Refining a minibinder against a DUF458 domain-containing protein

The target is a DUF458 domain-containing protein from Alicyclobacillaceae.

Target sequence: MEFWNPSKGSLNLEEVVSDIVGFMAEAPRETYRLIIGTDSQNRPAQGKTQFAMAIIIHRVGKGARYYFHRESHRIIRSLTQRLYTEAAMSVELGEKVQHYLREAGALRDIEVHLDIGEEGASRQLIREVVGWVTSSGYTAKIKPDSFGASKVADKYTKA

Starting minibinder: SDEIFFASFEFNGKDYFGVVNDEEMLIFSKNSPLEVTPESVSDASPEDKDIVKKFFAELGVEVEL

Co-folded model of the target and the binder:
Amino acid sequence: MEFWNPSKGSLNLEEVVSDIVGFMAEAPRETYRLIIGTDSQNRPAQGKTQFAMAIIIHRVGKGARYYFHRESHRIIRSLTQRLYTEAAMSVELGEKVQHYLREAGALRDIEVHLDIGEEGASRQLIREVVGWVTSSGYTAKIKPDSFGASKVADKYTKA
Amino acid sequence: SDEIFFASFEFNGKDYFGVVNDEEMLIFSKNSPLEVTPESVSDASPEDKDIVKKFFAELGVEVEL
């Protein structure tokens, strides 16, 4: 599994986790959030669903490092199946990240960010996916609709 | 704010992945990351502004740049 970082280029997952551990070790008194998320886009003309996975290490108030991976699967036309697949990919990635963190003596909470409030997902589906993620040992964060993102966007729009 | 937002999207036939917080935005394609700050976005090219608008639209936000 190959990840991309703007400064470090191509990394495998073990190298990603090593870079994360090193990043935290440079400023050990800072607060860090380790975030995993998966998003998807259908490409009907190609018969594919494109998945993008992110690992983010955020030094709160002081920057972040980003690692992303793309992969293509046969198209998944069901919204429900696509959302479950995104969550499953994030949980599986989280297990692999935790494996390397444990080996480095650097176990920590992982936040799994879920993009399940968009495109008409039912409240019952949302609760099921969140429940499954939290029972897997992660902090589940539902991406808010547009409201939280609009506050960030205000920083970038003309005053 | 310590909120981080991310999304994948398509623009002009290319696949992108964007991340954004209060201080910086990074939008990746295969070989050419677009880096933007609140201070630099007004000076971005029209095409780069359109990519930024597409990213925010994917997050559910319509913006004027």

All structures and outcomes here are computed predictions, with no experiment behind them.

The first step combines F5S, E10I, F28L and P33G. The binder's Phe5 lies against the target's Pro144, Gly148, Ala149 and Val152, while its Glu10 grazes Arg43, its Phe28 meets Pro6 and Phe68, and its Pro33 meets Pro6. Predicted affinity decreases sharply, and no reliable complex emerges. Losing two aromatic rings is a plausible cause, though the effects cannot be separated. The starting design remains the baseline, which changes only when a step improves on it.

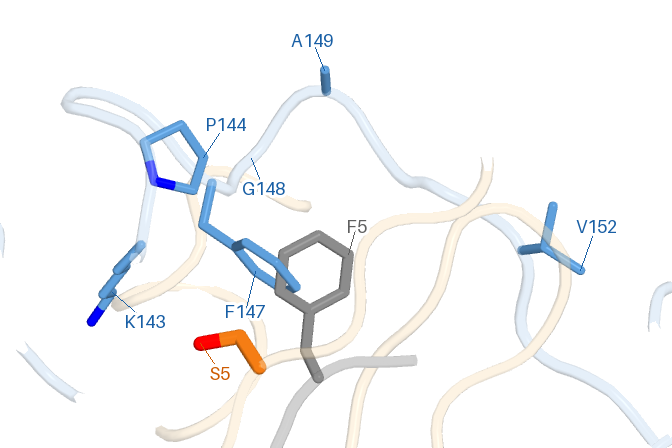
F5S near the target's Pro144, Gly148, Ala149 and Val152, with the old side chain gray, the new one orange and target residues blue. In every panel, a dashed line is a polar contact in that particular model; only those that persist from model to model count as bonds in the text.

Next, L26A shortens a binder strand residue that rests on the target's Tyr66. The substitution is predicted to be neutral and is set aside. Alanine still reaches Tyr66, so a methyl group may suffice here.

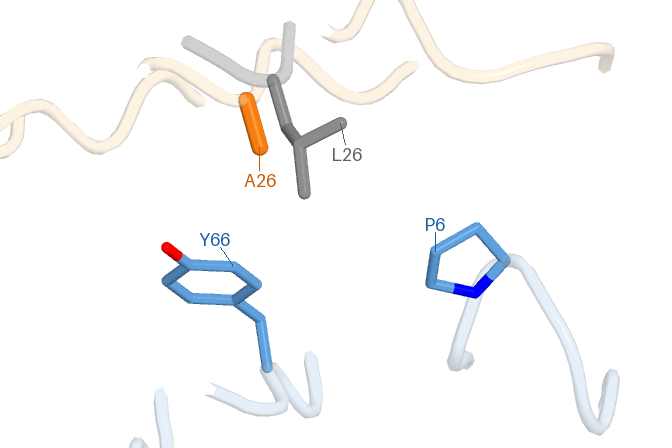
L26A beside the target's Pro6 and Tyr66.

V20E puts a charge on a binder strand where valine contacts the target's Val152 and Tyr156. Predicted affinity is essentially unchanged. Glutamate keeps both contacts, forms a salt bridge with the target's Lys155 and hydrogen-bonds to Tyr156. These gains may only repay the cost of drawing a charge out of water, and valine stays.

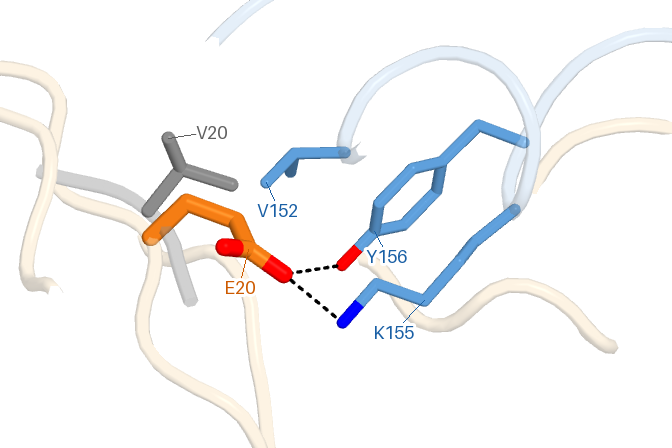
V20E with the target's Val152, Lys155 and Tyr156.

S8M alters the binder's first strand, where serine makes backbone hydrogen bonds to the target's Asp39 and Gln41 and another hydrogen bond to Asp39. This is expected to enhance affinity, and it becomes the baseline. Methionine keeps the backbone bonds and extends across the target's Asp39, Ser40, Gln41, Gln50, Phe51 and Ala52. The surface buried by this long, flexible side chain probably outweighs the lost polar bond.

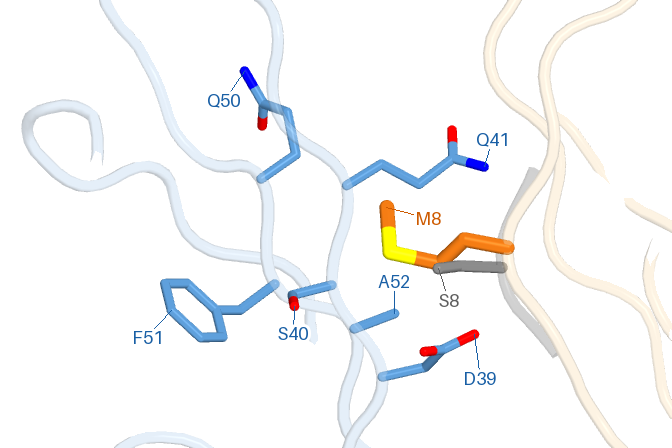
S8M among the target's Asp39, Ser40, Gln41, Gln50, Phe51 and Ala52.

The following step pairs F6T with S29N. The binder's Phe6 touches the target's Gly37 and His113, and its loop residue Ser29 brushes Arg70. The predicted effect is negative. Threonine exchanges the ring's contacts for hydrogen bonds to the target's Lys143, while asparagine remains peripheral. A small polar residue may suit position 6 poorly, but neither change is tested alone.

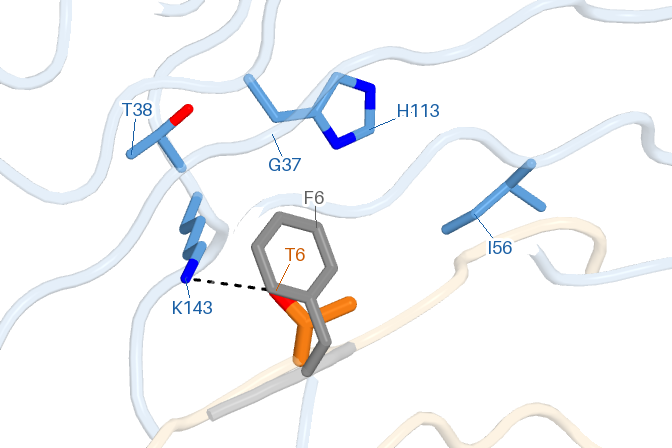
F6T near the target's Gly37, His113 and Lys143.

V63I enlarges a binder loop residue that sits against the target's Thr157. Predicted affinity holds level, so valine is retained. Isoleucine has the same partner, and its extra carbon apparently finds little to bury.

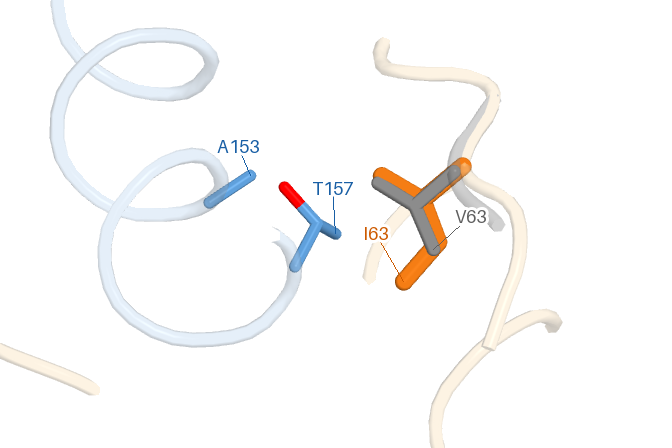
V63I beside the target's Ala153 and Thr157.

F28Y and V41T each introduce a hydroxyl. In the baseline, the binder's Phe28 contacts the target's Trp4 and Phe68 and makes a backbone hydrogen bond to Arg70, while its Val41 leans on Tyr156. Predicted affinity is lower. Tyrosine keeps the aromatic contacts but loses the Arg70 bond, and threonine scarcely reaches Tyr156. Either loss could contribute.

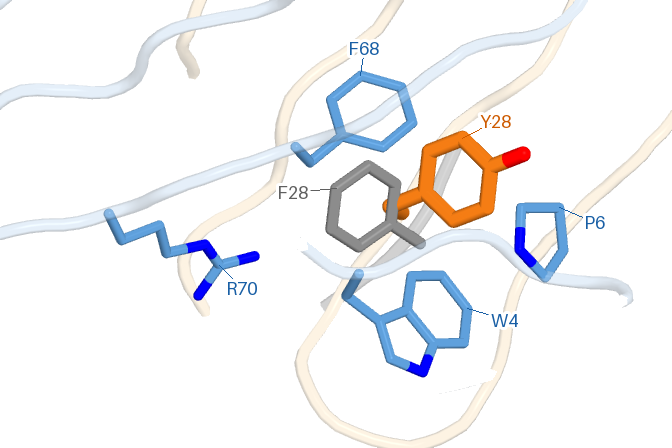
F28Y with the target's Trp4, Pro6, Phe68 and Arg70.

D15Y, F17I, D22I and L26R arrive together. The binder's Asp15 forms a salt bridge with the target's Arg43, and its Asp22 touches Lys155. Its Phe17 covers Ala52, Ala54 and Phe68, and its Leu26 meets Pro6, Tyr66 and Phe68. The set is expected to reduce affinity greatly, leaving no dependable binding mode. Removing the salt bridge, shrinking Phe17 and putting a charge among aromatic rings are all possible causes.

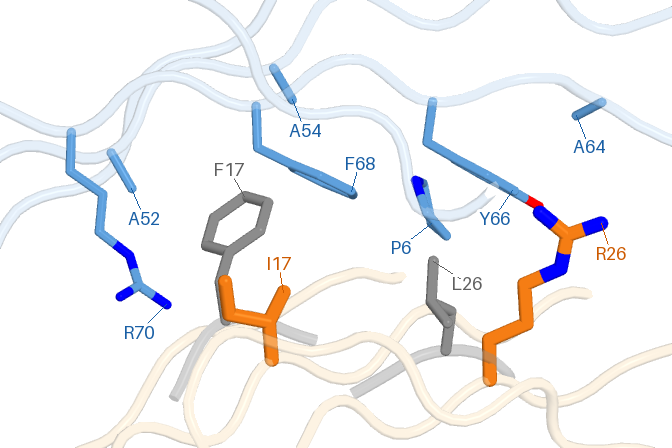
F17I and L26R, overlaid on the baseline's pose, near the target's Ala52, Ala54, Tyr66 and Phe68.

V36Q replaces a binder strand residue in contact with the target's Tyr156. It is predicted to be strongly deleterious, and the binder cannot be placed with certainty. A longer, polar side chain probably disturbs the nonpolar surroundings of Tyr156, or the binder's own fold.

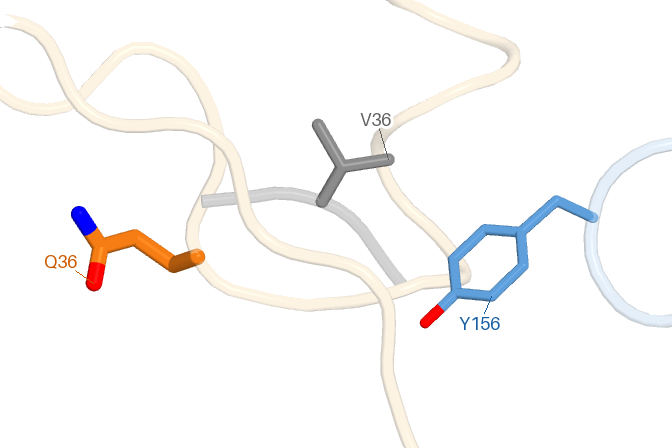
V36Q, overlaid on the baseline's pose, beside the target's Tyr156.

Another step joins E3Q, I4T, L26W and V61N. The binder's Glu3 forms a salt bridge with the target's Lys141, and its Ile4 contacts Ile35, Ile56 and His58. Its Leu26 lies by Pro6, Tyr66 and Phe68, and its Val61 by Ala149 and Ser150. Predicted affinity is far lower. Asparagine gains a hydrogen bond to the backbone of the target's Ser150, but glutamine and threonine make only glancing contact, and tryptophan has no consistent partner. The combined losses seem to overwhelm the new bond.

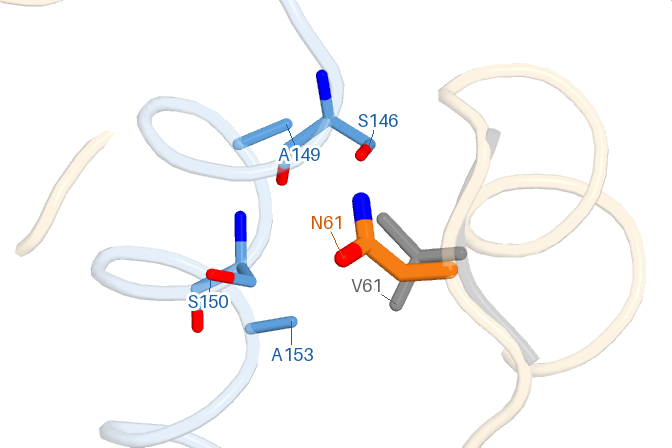
V61N near the target's Ala149, Ser150 and Ala153.

F9N and S29A change binder residues that only skim the target, at Gln41 and Arg70 respectively. Predicted affinity decreases. Both replacements remain marginal, yet the binder's Phe5 loses the target's Gly148, Ala149 and Val152. The effect may be indirect, perhaps through a shift in the first strand.

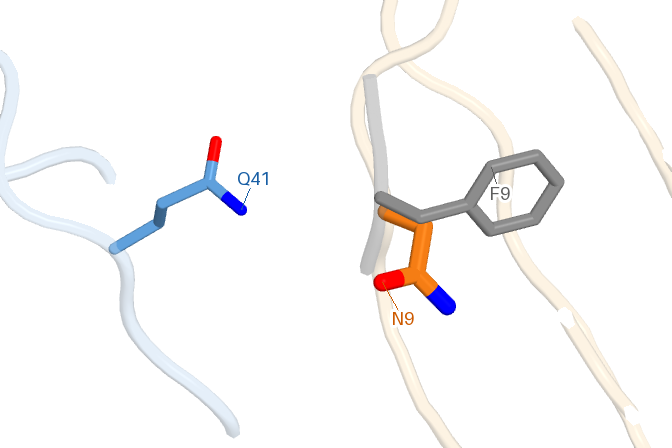
F9N beside the target's Gln41.

F28Y returns, now with V63F. The binder's Phe28 adjoins the target's Trp4, Phe68 and Arg70, and its Val63 touches Thr157. The pair is expected to reduce affinity. The backbone bond to Arg70 disappears again, and Phe63 reaches the target's Tyr156 as the binder's Phe56 loses it. Both steps containing F28Y fare worse, which casts suspicion on tyrosine without isolating it.

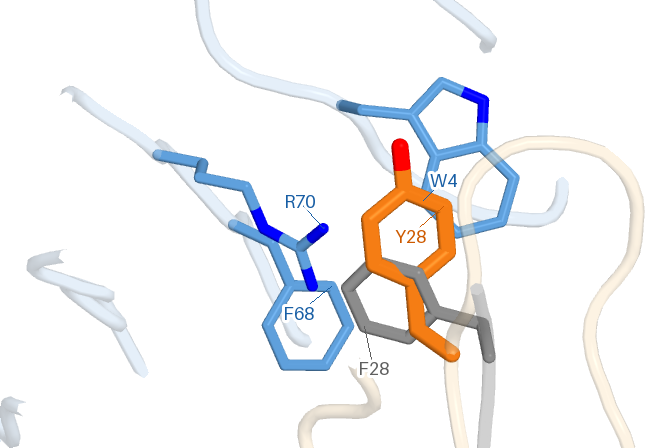
F28Y with the target's Trp4, Phe68 and Arg70.

F6L, F11H, N21L and P33A come next. The binder's Phe6 contacts the target's Gly37 and His113, and its Phe11 has no regular partner. Its Asn21 hydrogen-bonds to Tyr66 and, through the backbone, to Tyr156, while its Pro33 touches Trp4. Predicted affinity increases, and all four join the baseline. Leu21 now rests against the target's His58, which also gains a hydrogen bond from the binder's Asp22. Ala33 keeps Trp4, while Leu6 and His11 make no lasting contact. Engaging His58 this way may help, but no single substitution can claim the gain.

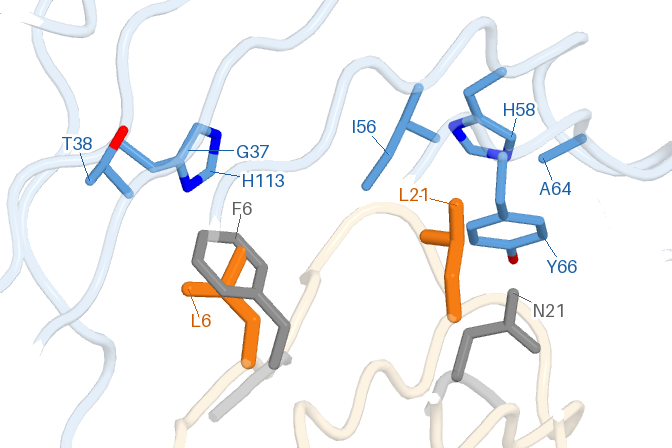
F6L and N21L near the target's Gly37, His58, Tyr66 and His113.

E23K and V41F alter two binder loops. Glu23 has a salt bridge to the target's Lys155 and a backbone hydrogen bond to Tyr156, which the binder's Val41 also touches. The predicted effect is strongly negative, with no credible docked arrangement. The new lysine could repel Lys155, and phenylalanine could crowd Tyr156.

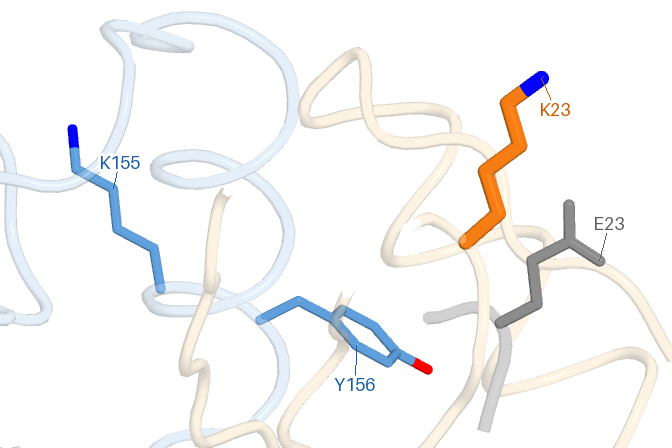
E23K beside the target's Lys155 and Tyr156.

L21A and F56L both trim side chains. The binder's Leu21 contacts the target's His58, and Phe56, on the binder's helix, meets Ala153 and Tyr156. Predicted affinity decreases steeply. Alanine hardly reaches His58, and Leu56 keeps Ala153 but loses Tyr156. Bulk likely matters at one or both sites.

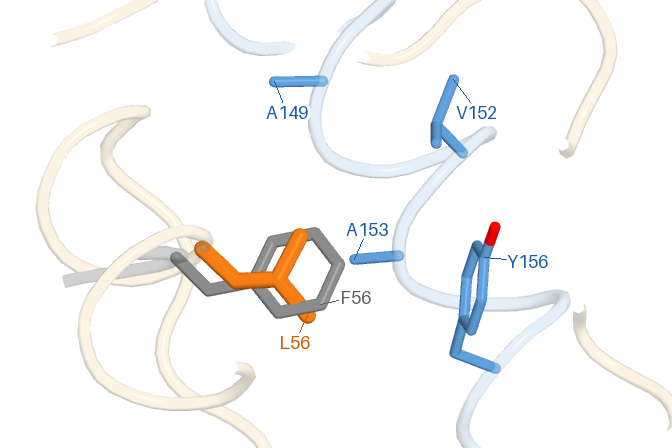
F56L near the target's Ala149, Val152, Ala153 and Tyr156.

F5D substitutes the binder ring that covers the target's Pro144, Gly148, Ala149 and Val152. Predicted affinity is much lower. Aspartate makes only faint contacts, including one with the target's acidic Asp145. Together with the earlier step containing F5S, this suggests that the patch needs a large nonpolar partner.

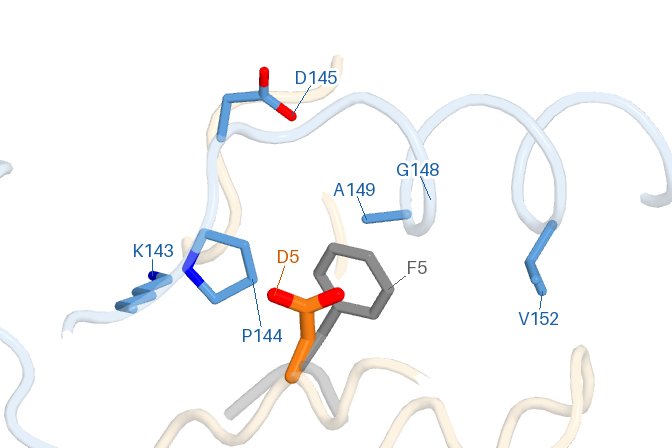
F5D with the target's Pro144, Asp145, Gly148, Ala149 and Val152.

E24G removes a binder strand side chain at a position that lightly touches the target's Tyr156. It is predicted to be deleterious. Glycine gains a backbone hydrogen bond to Tyr156, but the binder's Asp22 loses the target's His58. That loss or added flexibility might be responsible.

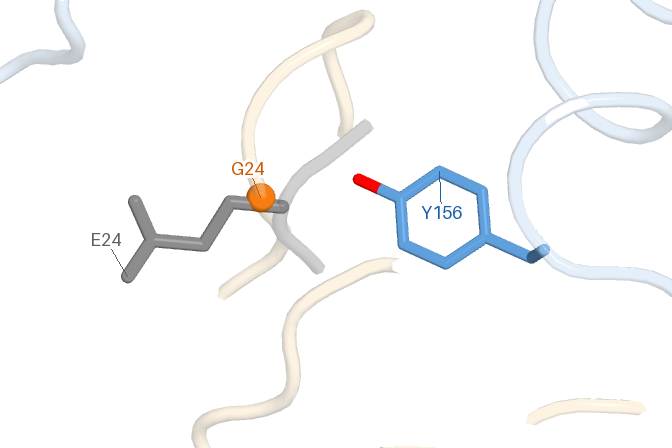
E24G beside the target's Tyr156.

E24G is then combined with L26A, changing the binder residues next to the target's Tyr156 and Tyr66 respectively. The predicted effect is positive, and the pair enters the baseline. Gly24 makes backbone hydrogen bonds to both tyrosines, and Ala26 still touches Tyr66. The Asp22 bond to His58 is lost here too, so that loss alone seems an insufficient explanation for the previous result. Since E24G alone was unfavorable and L26A was neutral on an earlier baseline, the two may cooperate, letting the strand settle closer to the target.

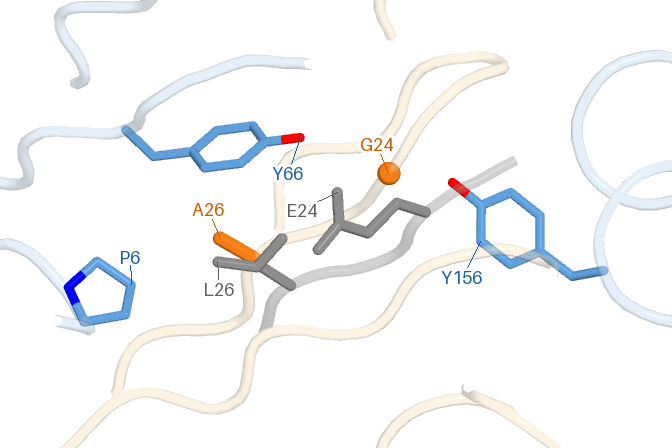
L26A and E24G with the target's Pro6, Tyr66 and Tyr156.

M8Y and P38F introduce aromatic rings. The binder's Met8 spans the target's Asp39, Ser40, Gln41, Gln50 and Ala52, and its loop residue Pro38 contacts Lys155 and Tyr156. The pair is expected to reduce affinity substantially. Tyrosine loses side-chain contact with Asp39 but hydrogen-bonds to Gln50, and phenylalanine keeps proline's partners. These modest differences do not explain so large a drop.

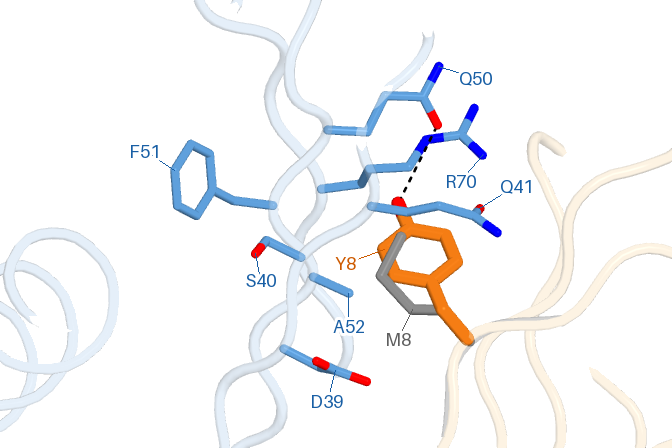
M8Y among the target's Asp39, Ser40, Gln41, Gln50 and Ala52.

The best design carries F6L, S8M, F11H, N21L, E24G, L26A and P33A. Its interface is modelled with confidence, and its predicted affinity is far higher than that of the starting design.

Final minibinder: SDEIFLAMFEHNGKDYFGVVLDEGMAIFSKNSALEVTPESVSDASPEDKDIVKKFFAELGVEVEL

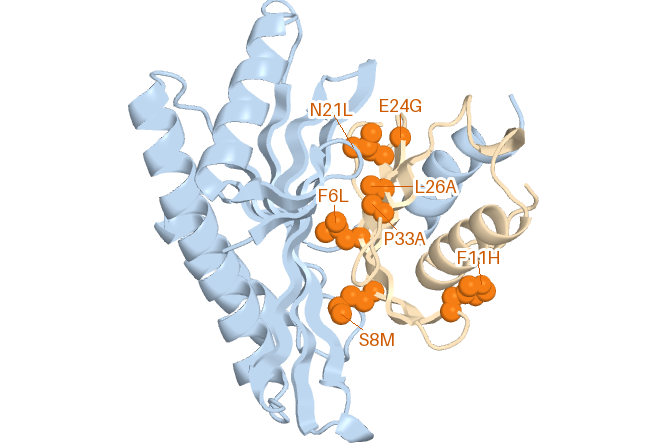
The final complex, with the target pale blue, the binder pale orange and side chains that differ from the start as orange spheres.

Against this target, the predictions favor a large nonpolar ring at binder position 5, over the target's Pro144 to Val152 patch, and methionine at position 8, with its backbone bonded to the target's Asp39. They favor a nonpolar surround for the target's Tyr156, supplied by the binder's Val20, Met25, Val36, Pro38, Val41 and Phe56, although position 20 tolerates glutamate. Small residues at binder positions 24 and 26 do best as a pair, near the target's Tyr66.

With less certainty, because the evidence comes from combined substitutions, the predictions favor keeping the binder's Phe17 and Phe28 against the target's Phe68, its Leu21 against His58 and its Asp15 paired with Arg43. They disfavor small polar residues at position 5, glutamine at 36 and glycine at 24 on its own, and probably also lysine at 23 and arginine or tryptophan at 26. An added hydrogen bond or salt bridge is not enough by itself to raise predicted affinity, especially when nonpolar contact is given up elsewhere.